The starting design was a nanobody modelled against a DUF427 domain-containing protein from Alphaproteobacteria. Nothing here rests on binding measurements: every structure and every effect was predicted.

Target sequence: MTAQCLDKDIKISPIKGRAHVLFDGAEIASSTKAMQLDEPGSPLRIYFPREDIQPSILEETETRTHCPYKGEAWYCTIKTLTATGTDQVWYYPDPCPLVEPIRDMLAFWGDRIEVRLSEV

Starting design: QVQLQESGGGLVQAGGSLRLSCAASGNTSIIDYMGWYRQAPGKERELVASIIRDGYTYYADSVKGRFTISRDNAKNTVYLQMNSLKPEDTAVYYCAAGKRPNPDAYYNVNKGYAYWGQGTQVTVSS

The predicted pose of the binder on its target:
């Protein structure tokens, strides 16, 4: 354990309805089990269960980052037939206790990424 | 395009001090973190210290309490004050800058997405 976990007023709750991820205009994820993470000073982030993403488009990378409230993030590149989204997906395989509910769940951000919420 | 220029390296006796500077130029509006890495001969490049735009800092355990990173955002310049230097601090020190791959991260653990300087040699004699 090389990273410290600090406290912050982070709130994690299930989404209402369905969350979607579009990459380069195409839907690559859809979930009714996603979690929304509300971190003070940051935009709302949606975390998707791995089973709700097409696994064939994700390639693990060696990129690692750290957040003192969440832990060490691991990254995937999105690679479709038409486009590549380098390191646009991250997850926490060993998260800080504060954010245990998002363990191994995937977040998406970057160019050509759109995350949408829709009601049932 | 971002260009980084390091300065301040040199030869110093153990227990001494050096201050490294790194100035960024070019499209500096895309920089949201800056930091220092080092590479000793035959070893992998390792993160020494980093600072993000809002002032949060990180230090490797091997330098904590001895090195201080600071940033002048108006000048897009980062400084590394190195005190109580040891022979094991001997390395080429590289400035890095860029965007984090995710905006919720506080520092890069490795070298992804960073622009790099040419490096400056720090040699600590016993």
């Amino acid at each position: 354990m090389t990273a410290q976990c600090l406290d912050k007023d982070i709130k994690i709750s299930p989404i209402k309805g369905r969350a979607h991820v579009l990459f380069d205009g195409a839907e690559i994820a859809s979930s009714t089990k996603a979690m929304q993470l509300d971190e003070p000073g940051s935009p709302l982030r949606i975390y998707f269960p791995r089973e709700d993403i097409q696994p064939s488009i994700l390639e693990e990378t060696e990129t690692r980052t750290h957040c003192p409230y969440k832990g060490e993030a691991w990254y995937c590149t999105i690679k479709t037939l038409t486009a590549t989204g380098t390191d646009q997906v991250w997850y926490y395989p060993d998260p800080c206790p504060l954010v245990e509910p998002i363990r191994d769940m995937l977040a998406f951000w970057g160019d050509r990424i759109e995350v949408r919420l829709s009601e049932v | 395009q971002v260009q980084l220029q390091e300065s301040g390296g040199g030869l110093v006796q153990a227990g001494g001090s050096l201050r490294l500077s790194c100035a960024a130029s070019g499209n500096t509006s895309i920089i949201d973190y800056m930091g220092w890495y080092r590479q000793a001969p035959g070893k992998e490049r390792e993160l020494v210290a980093s600072i993000i735009r809002d002032g949060y800092t990180y230090y490797a355990d091997s330098v904590k309490g001895r090195f201080t990173i600071s940033r002048d955002n108006a000048k897009n310049t980062v400084y590394l004050q190195m005190n109580s230097l040891k022979p094991e601090d001997t390395a080429v020190y590289y400035c890095a800058a860029g965007k984090r791959p995710n905006p919720d991260a506080y520092y890069n653990v490795n070298k992804g997405y960073a622009y790099w300087g040419q490096g400056t040699q720090v040699t600590v004699s016993s």

Residues are numbered sequentially along each chain, not by an antibody scheme. The binder's CDR3 lay along a target strand, with Tyr106, Tyr107 and Val109 making backbone hydrogen bonds to target His66 and Arg64. Earlier in that loop, binder residues 101 to 104 met target Tyr75, Trp90, Trp109 and Arg45. In CDR2, Tyr56 rested on target Pro68. Each trial made one or more swaps in the parent, the best design up to that point.

## Trial 1: P103Y

Binder Pro103, which sat against target Trp109, became tyrosine. The predicted strength of binding shrank, and the starting design remained the parent. The variant could not be placed reliably on the target, so its contacts were unknown. Proline's compact, rigid ring may have suited the tryptophan better than a long aromatic side chain did.

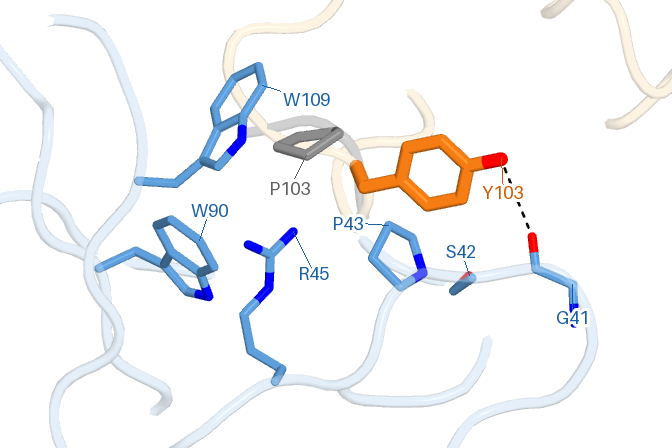
P103Y near target Arg45, Trp90 and Trp109, with the old side chain gray, the new one orange and target residues blue. Here and below, any dashes link polar atoms that lie close in one sampled model; some don't hold up in repeat predictions, and the text doesn't count them.

## Trial 2: Y107F/N108V/G112P

In CDR3, Tyr107 lay on target His66, Asn108 grazed target Arg64 and Thr65, and Gly112 had no lasting contact. With all three swapped, the result was a large predicted gain in binding, and the variant became the parent.

Phe107 kept the packing and backbone bond with target His66 and added target Met1. Val108 settled on target Thr65, while Pro112 brushed target Thr63. Binder Asn102 also reached target Trp109, and binder Asn110 paired backbones with target Arg64. Valine favors extended backbones and proline limits flexibility, so the loop may have been better shaped for the strand, though this trial could not apportion the credit.

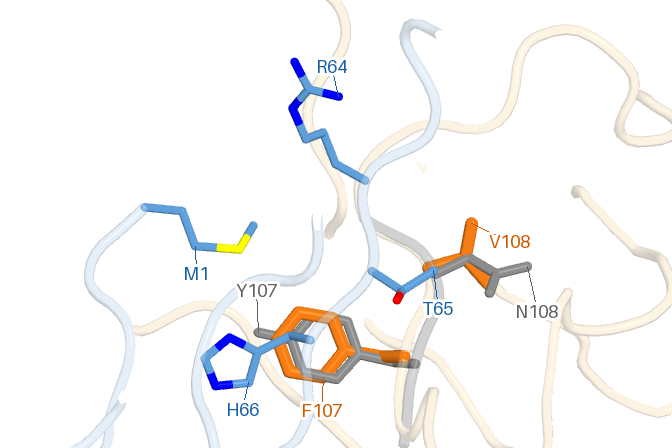
Y107F and N108V with target Met1, Arg64, Thr65 and His66.

## Trial 3: Y56F/P103A/D104N

Binder Tyr56 touched target Pro68, and binder Pro103 touched target Trp109. In this parent, Asp104 formed a salt bridge with target Lys70, hydrogen-bonded to target Tyr92 and lay on target Trp90, near the target's like-charged Glu39. The predicted effect of the swaps on binding was strongly unfavorable, and they were dropped.

Neither Phe56 nor Ala103 held a stable contact, while Asn104 hydrogen-bonded to target Ser42 and Arg45. Those bonds probably failed to make up for the lost packing and salt bridge.

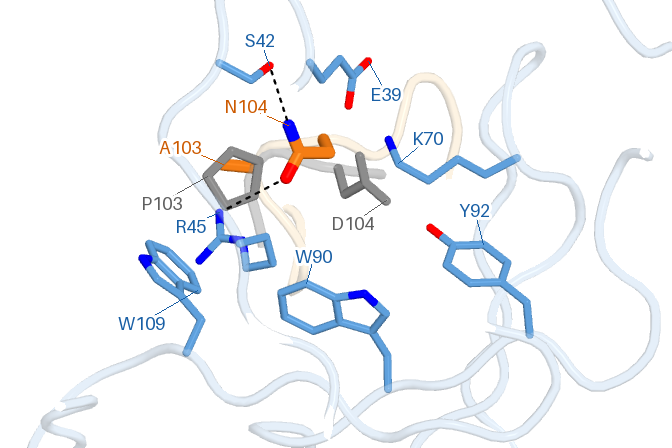
D104N and P103A with target Ser42, Arg45, Lys70, Trp90 and Trp109.

## Trial 4: Y106I/F107T/P112S

Binder Tyr106 covered target Cys67, Pro68 and Tyr69, binder Phe107 lay on target Met1 and His66, and binder Pro112 skimmed target Thr63. For this variant, modelled binding weakened sharply, so the parent stayed.

The backbone bonds to target His66 survived, and Ser112 still skimmed target Thr63. However, Ile106 missed target Tyr69 and Thr107 lost its packing, suggesting that backbone pairing needed support from the side chains.

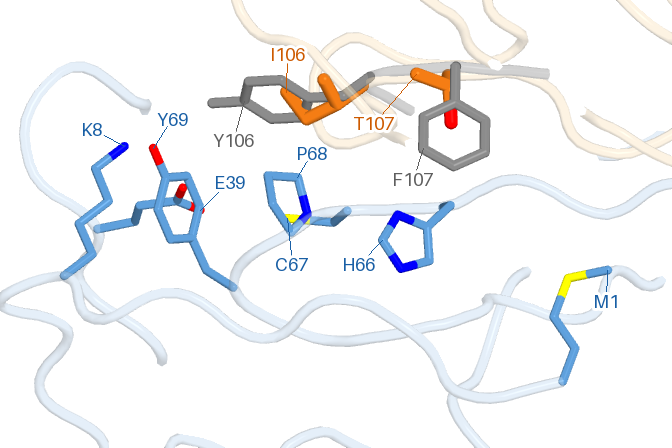
Y106I and F107T with target Met1, His66, Cys67, Pro68 and Tyr69.

## Trial 5: V109W

Tryptophan replaced binder Val109, which paired backbones with target Arg64 and packed against that residue and Thr65. The result was a loss in predicted binding relative to the parent, which was retained.

The new ring added contacts with target Met1, His66 and Glu72, including a hydrogen bond to Glu72. Elsewhere, binder Tyr106 left target Tyr69, binder Tyr113 left target Thr86, and binder Asn110 lost its backbone pairing. The bulky ring seemed to win its contacts at its neighbors' expense.

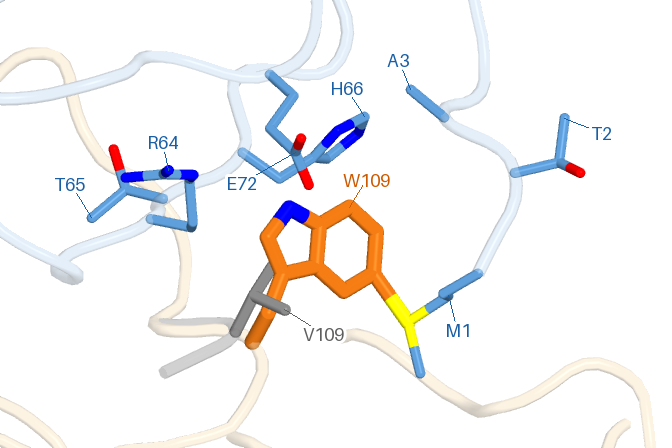
V109W with target Met1, Arg64, Thr65, His66 and Glu72.

## Trial 6: Y58N

Tyr58 in CDR2 leaned on target Met1. Its swap to asparagine was predicted to be unfavorable for binding and was not kept. Asn58 found no consistent partner, and binder Tyr113 lost target Thr86. A short polar amide was probably unable to replace the reach and surface of the ring.

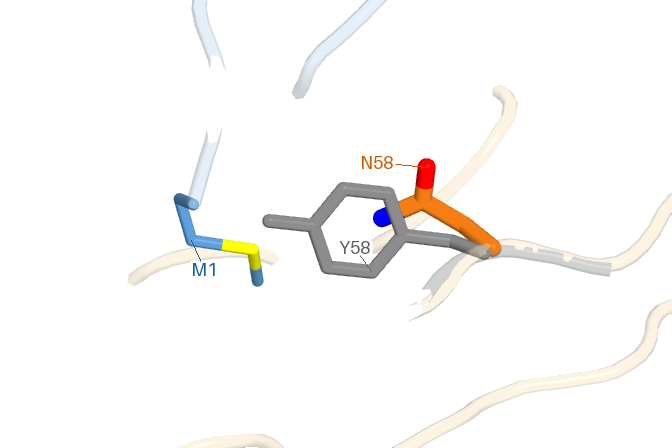
Y58N with target Met1.

## Trial 7: P112S

This swap changed only binder Pro112, which made glancing contact with target Thr63. Computed binding strength fell, and proline stayed.

Ser112 made the same light contact, but binder Asn110 lost its backbone pairing with target Arg64, and binder Tyr113 shifted from target Thr86 to Thr63. Proline's value therefore appeared to lie in holding the loop's shape.

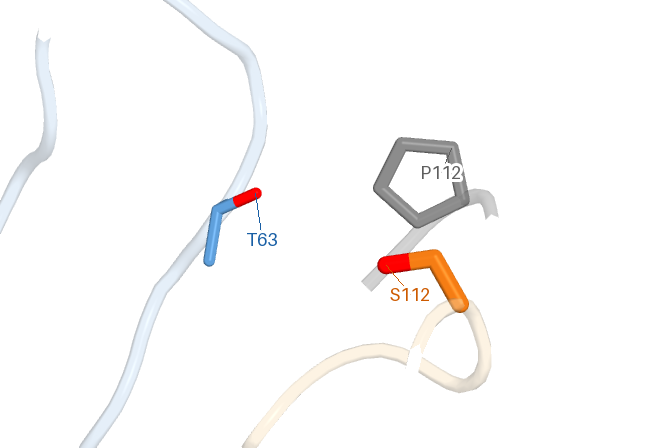
P112S with target Thr63.

## Trial 8: D104G/F107N/Y113W

Binder Asp104 engaged target Lys70, Trp90 and Tyr92, and binder Phe107 lay on target Met1 and His66. Tyr113, late in CDR3, touched target Thr86 and hydrogen-bonded to target Asp87. The swaps brought a large loss in predicted binding and were discarded.

Gly104 only grazed target Cys67, Asn107 kept just its backbone bond, and Trp113 made no lasting contact. Side-chain interactions vanished at all three sites, and any of them could have contributed to the loss.

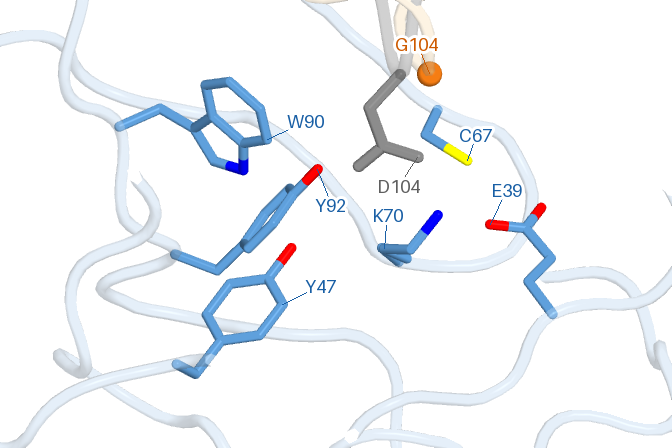
D104G with target Cys67, Lys70, Trp90 and Tyr92.

## Trial 9: N110T

Binder Asn110 hydrogen-bonded to the backbone of target Glu62 and paired backbones with target Arg64. Threonine was evaluated in its place, and the prediction for binding was unfavorable, leaving the parent unchanged.

Thr110 kept the pairing and packed against target Thr63 and Arg64, but no longer reached Glu62. Losing touch with that target loop residue may have outweighed the new packing.

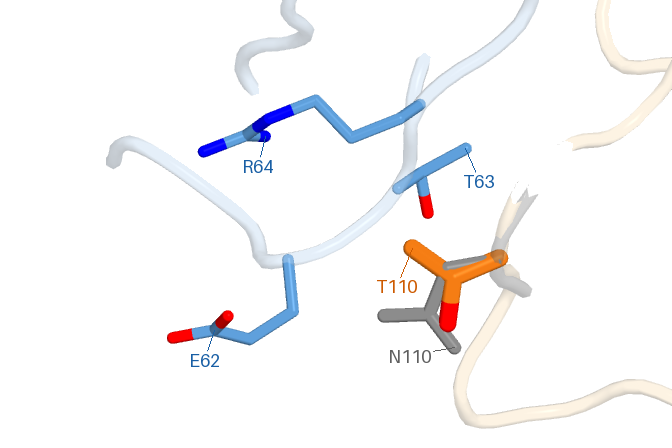
N110T with target Glu62, Thr63 and Arg64.

## Trial 10: N110Y

The same Asn110, bonded to target Glu62 and Arg64, next became tyrosine. The predicted strength of binding grew, and this variant became the parent.

Tyr110 lay against target Glu62 and kept the backbone pairing. Binder Tyr58 gained target His66 and binder Phe107 gained target Pro68, although binder Tyr106 lost its backbone bond to target His66. Taken with the threonine result, this suggested that contact with Glu62 mattered and that a broad ring could supply it without a hydrogen bond.

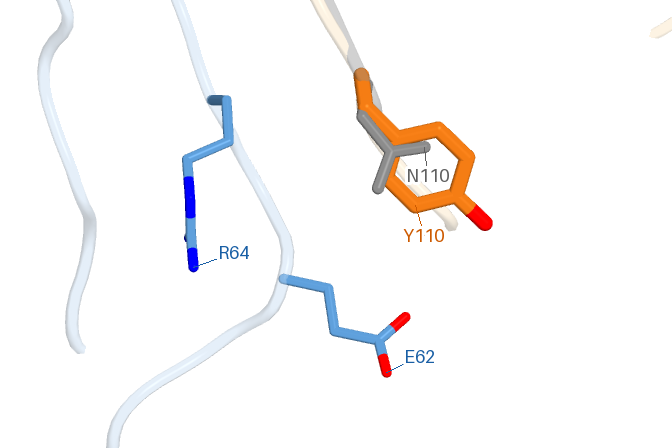
N110Y with target Glu62 and Arg64.

## Trial 11: Y110I

Isoleucine replaced the new Tyr110, which rested on target Glu62 and paired with target Arg64. Modelled binding showed a loss relative to the parent, so tyrosine stayed.

Ile110 paired with and packed against target Arg64, and binder Tyr106 recovered its backbone bond, but the contact with target Glu62 disappeared. Like threonine, isoleucine branches close to the backbone and probably lacked the right shape to reach it.

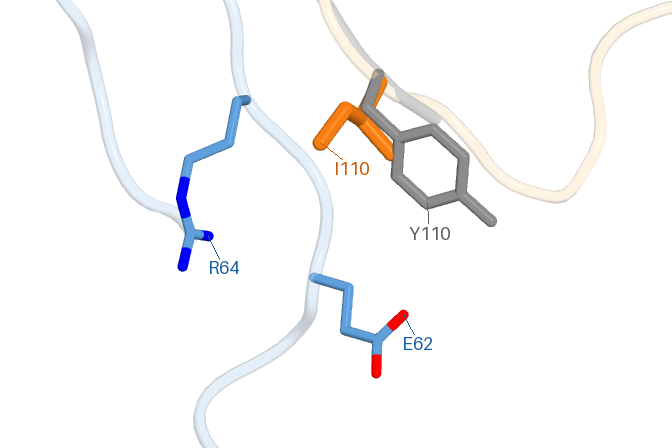
Y110I with target Glu62 and Arg64.

## Trial 12: Y106H

In this parent, binder Tyr106 hydrogen-bonded to target Lys8 and covered target Cys67, Pro68 and Tyr69. The swap to histidine was predicted to be unfavorable for binding and was set aside.

His106 made the backbone bond to target His66 and kept Cys67 and Pro68, but missed Lys8 and Tyr69. Binder Tyr58 and Phe107 also lost their recently gained contacts. The smaller, more polar ring apparently spanned this patch less well.

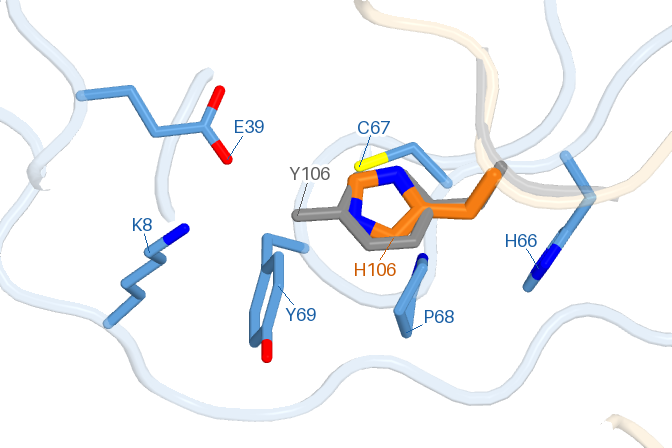
Y106H with target Lys8, His66, Cys67, Pro68 and Tyr69.

## Trial 13: P101Y/N102D/A105D

Binder Pro101 sat on target Thr65 and Tyr75, and binder Ala105 also met Thr65. Binder Asn102 hydrogen-bonded to target Tyr75 and lay against target Trp90 and Trp109. With the three swaps, expected binding strength dropped steeply, and the parent stood.

No dependable binding pose emerged, so contacts could not explain the result. Crowding at position 101 and new negative charges beside an aromatic surface were both plausible causes.

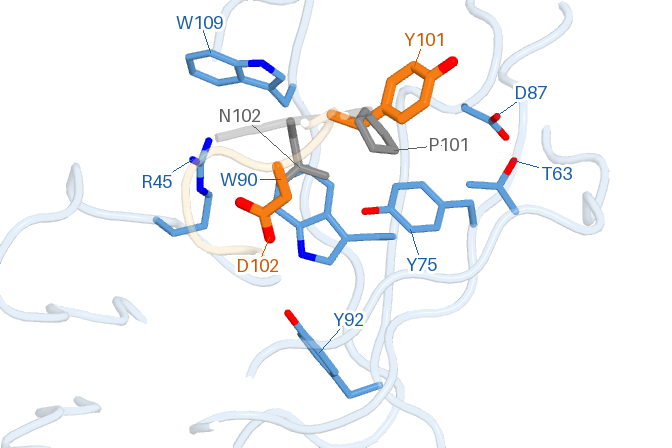
N102D and P101Y with target Tyr75, Trp90 and Trp109.

## Trial 14: P103V/F107W/P112I

Binder Pro103 and Pro112 rested on target Trp109 and Thr63, respectively, while binder Phe107 paired with target His66 and touched target Pro68. The result was a large loss in computed binding, and none of the swaps was carried forward.

The modelled complex was too uncertain to show contacts. Removing both prolines may have loosened CDR3, consistent with the earlier single swaps at those sites, but the tryptophan's effect could not be separated.

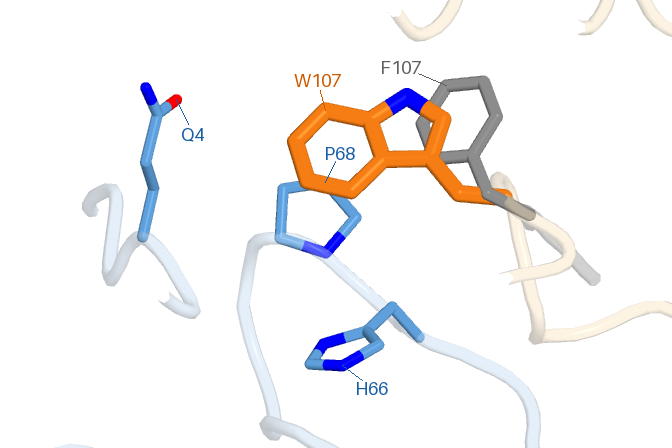
F107W with target Gln4, His66 and Pro68.

## Trial 15: K111S

Lys111 in CDR3 lay against target Thr63. Serine was evaluated there, and the predicted effect on binding was favorable, making this variant the parent.

Ser111 only brushed target Thr63, while binder Tyr113 gained packing against target Asp87. Trimming the long, flexible lysine may have let the end of the loop settle, though the contacts explained the gain only in part.

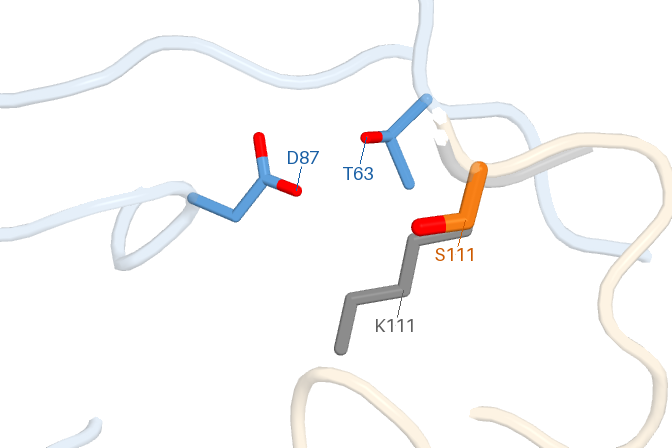
K111S with target Thr63 and Asp87.

## The final design

The best design came from trial 15 and carried Y107F/N108V/N110Y/K111S/G112P. It was predicted to bind far better than the starting design, with a confidently modelled interface.

Final sequence: QVQLQESGGGLVQAGGSLRLSCAASGNTSIIDYMGWYRQAPGKERELVASIIRDGYTYYADSVKGRFTISRDNAKNTVYLQMNSLKPEDTAVYYCAAGKRPNPDAYFVVYSPYAYWGQGTQVTVSS

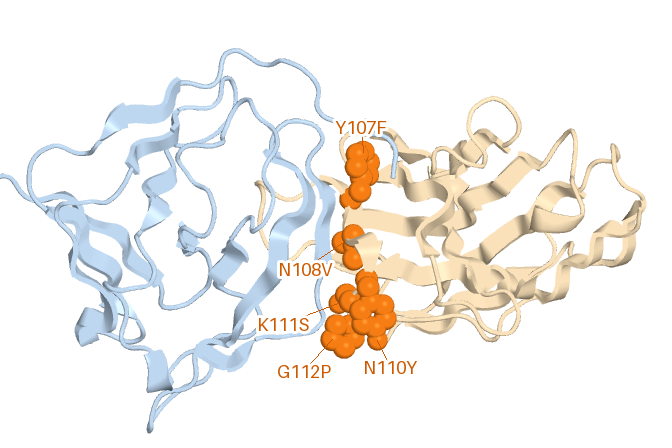
The whole final complex, with the target pale blue, the binder pale orange and side chains that differ from the start as orange spheres.

## What this target wants

The predictions favored a CDR3 that paired its backbone with target Arg64 and His66 through binder positions 107, 109 and 110. Along that strand, the best design had phenylalanine at 107 and compact valines at 108 and 109. Tyrosines were preferred on either side, at 106 to cover target Cys67 through Tyr69 and at 110 to reach target Glu62. Binder Tyr58 and Tyr113 extended the contact surface.

The models also favored proline at binder positions 103 and 112, and serine over lysine at 111. Binder Pro101, Asn102, Asp104 and Ala105 fitted the surface around target Thr65, Tyr75, Trp90 and Arg45, although they were only ever changed in groups.

The swaps to avoid, by these predictions, were those that removed the loop's prolines, put a bulky ring at 103 or 109, shrank the aromatics at 58 or 106, or placed threonine or isoleucine at 110. Extra contacts at one position were a poor guide unless the rest of the loop kept its fit.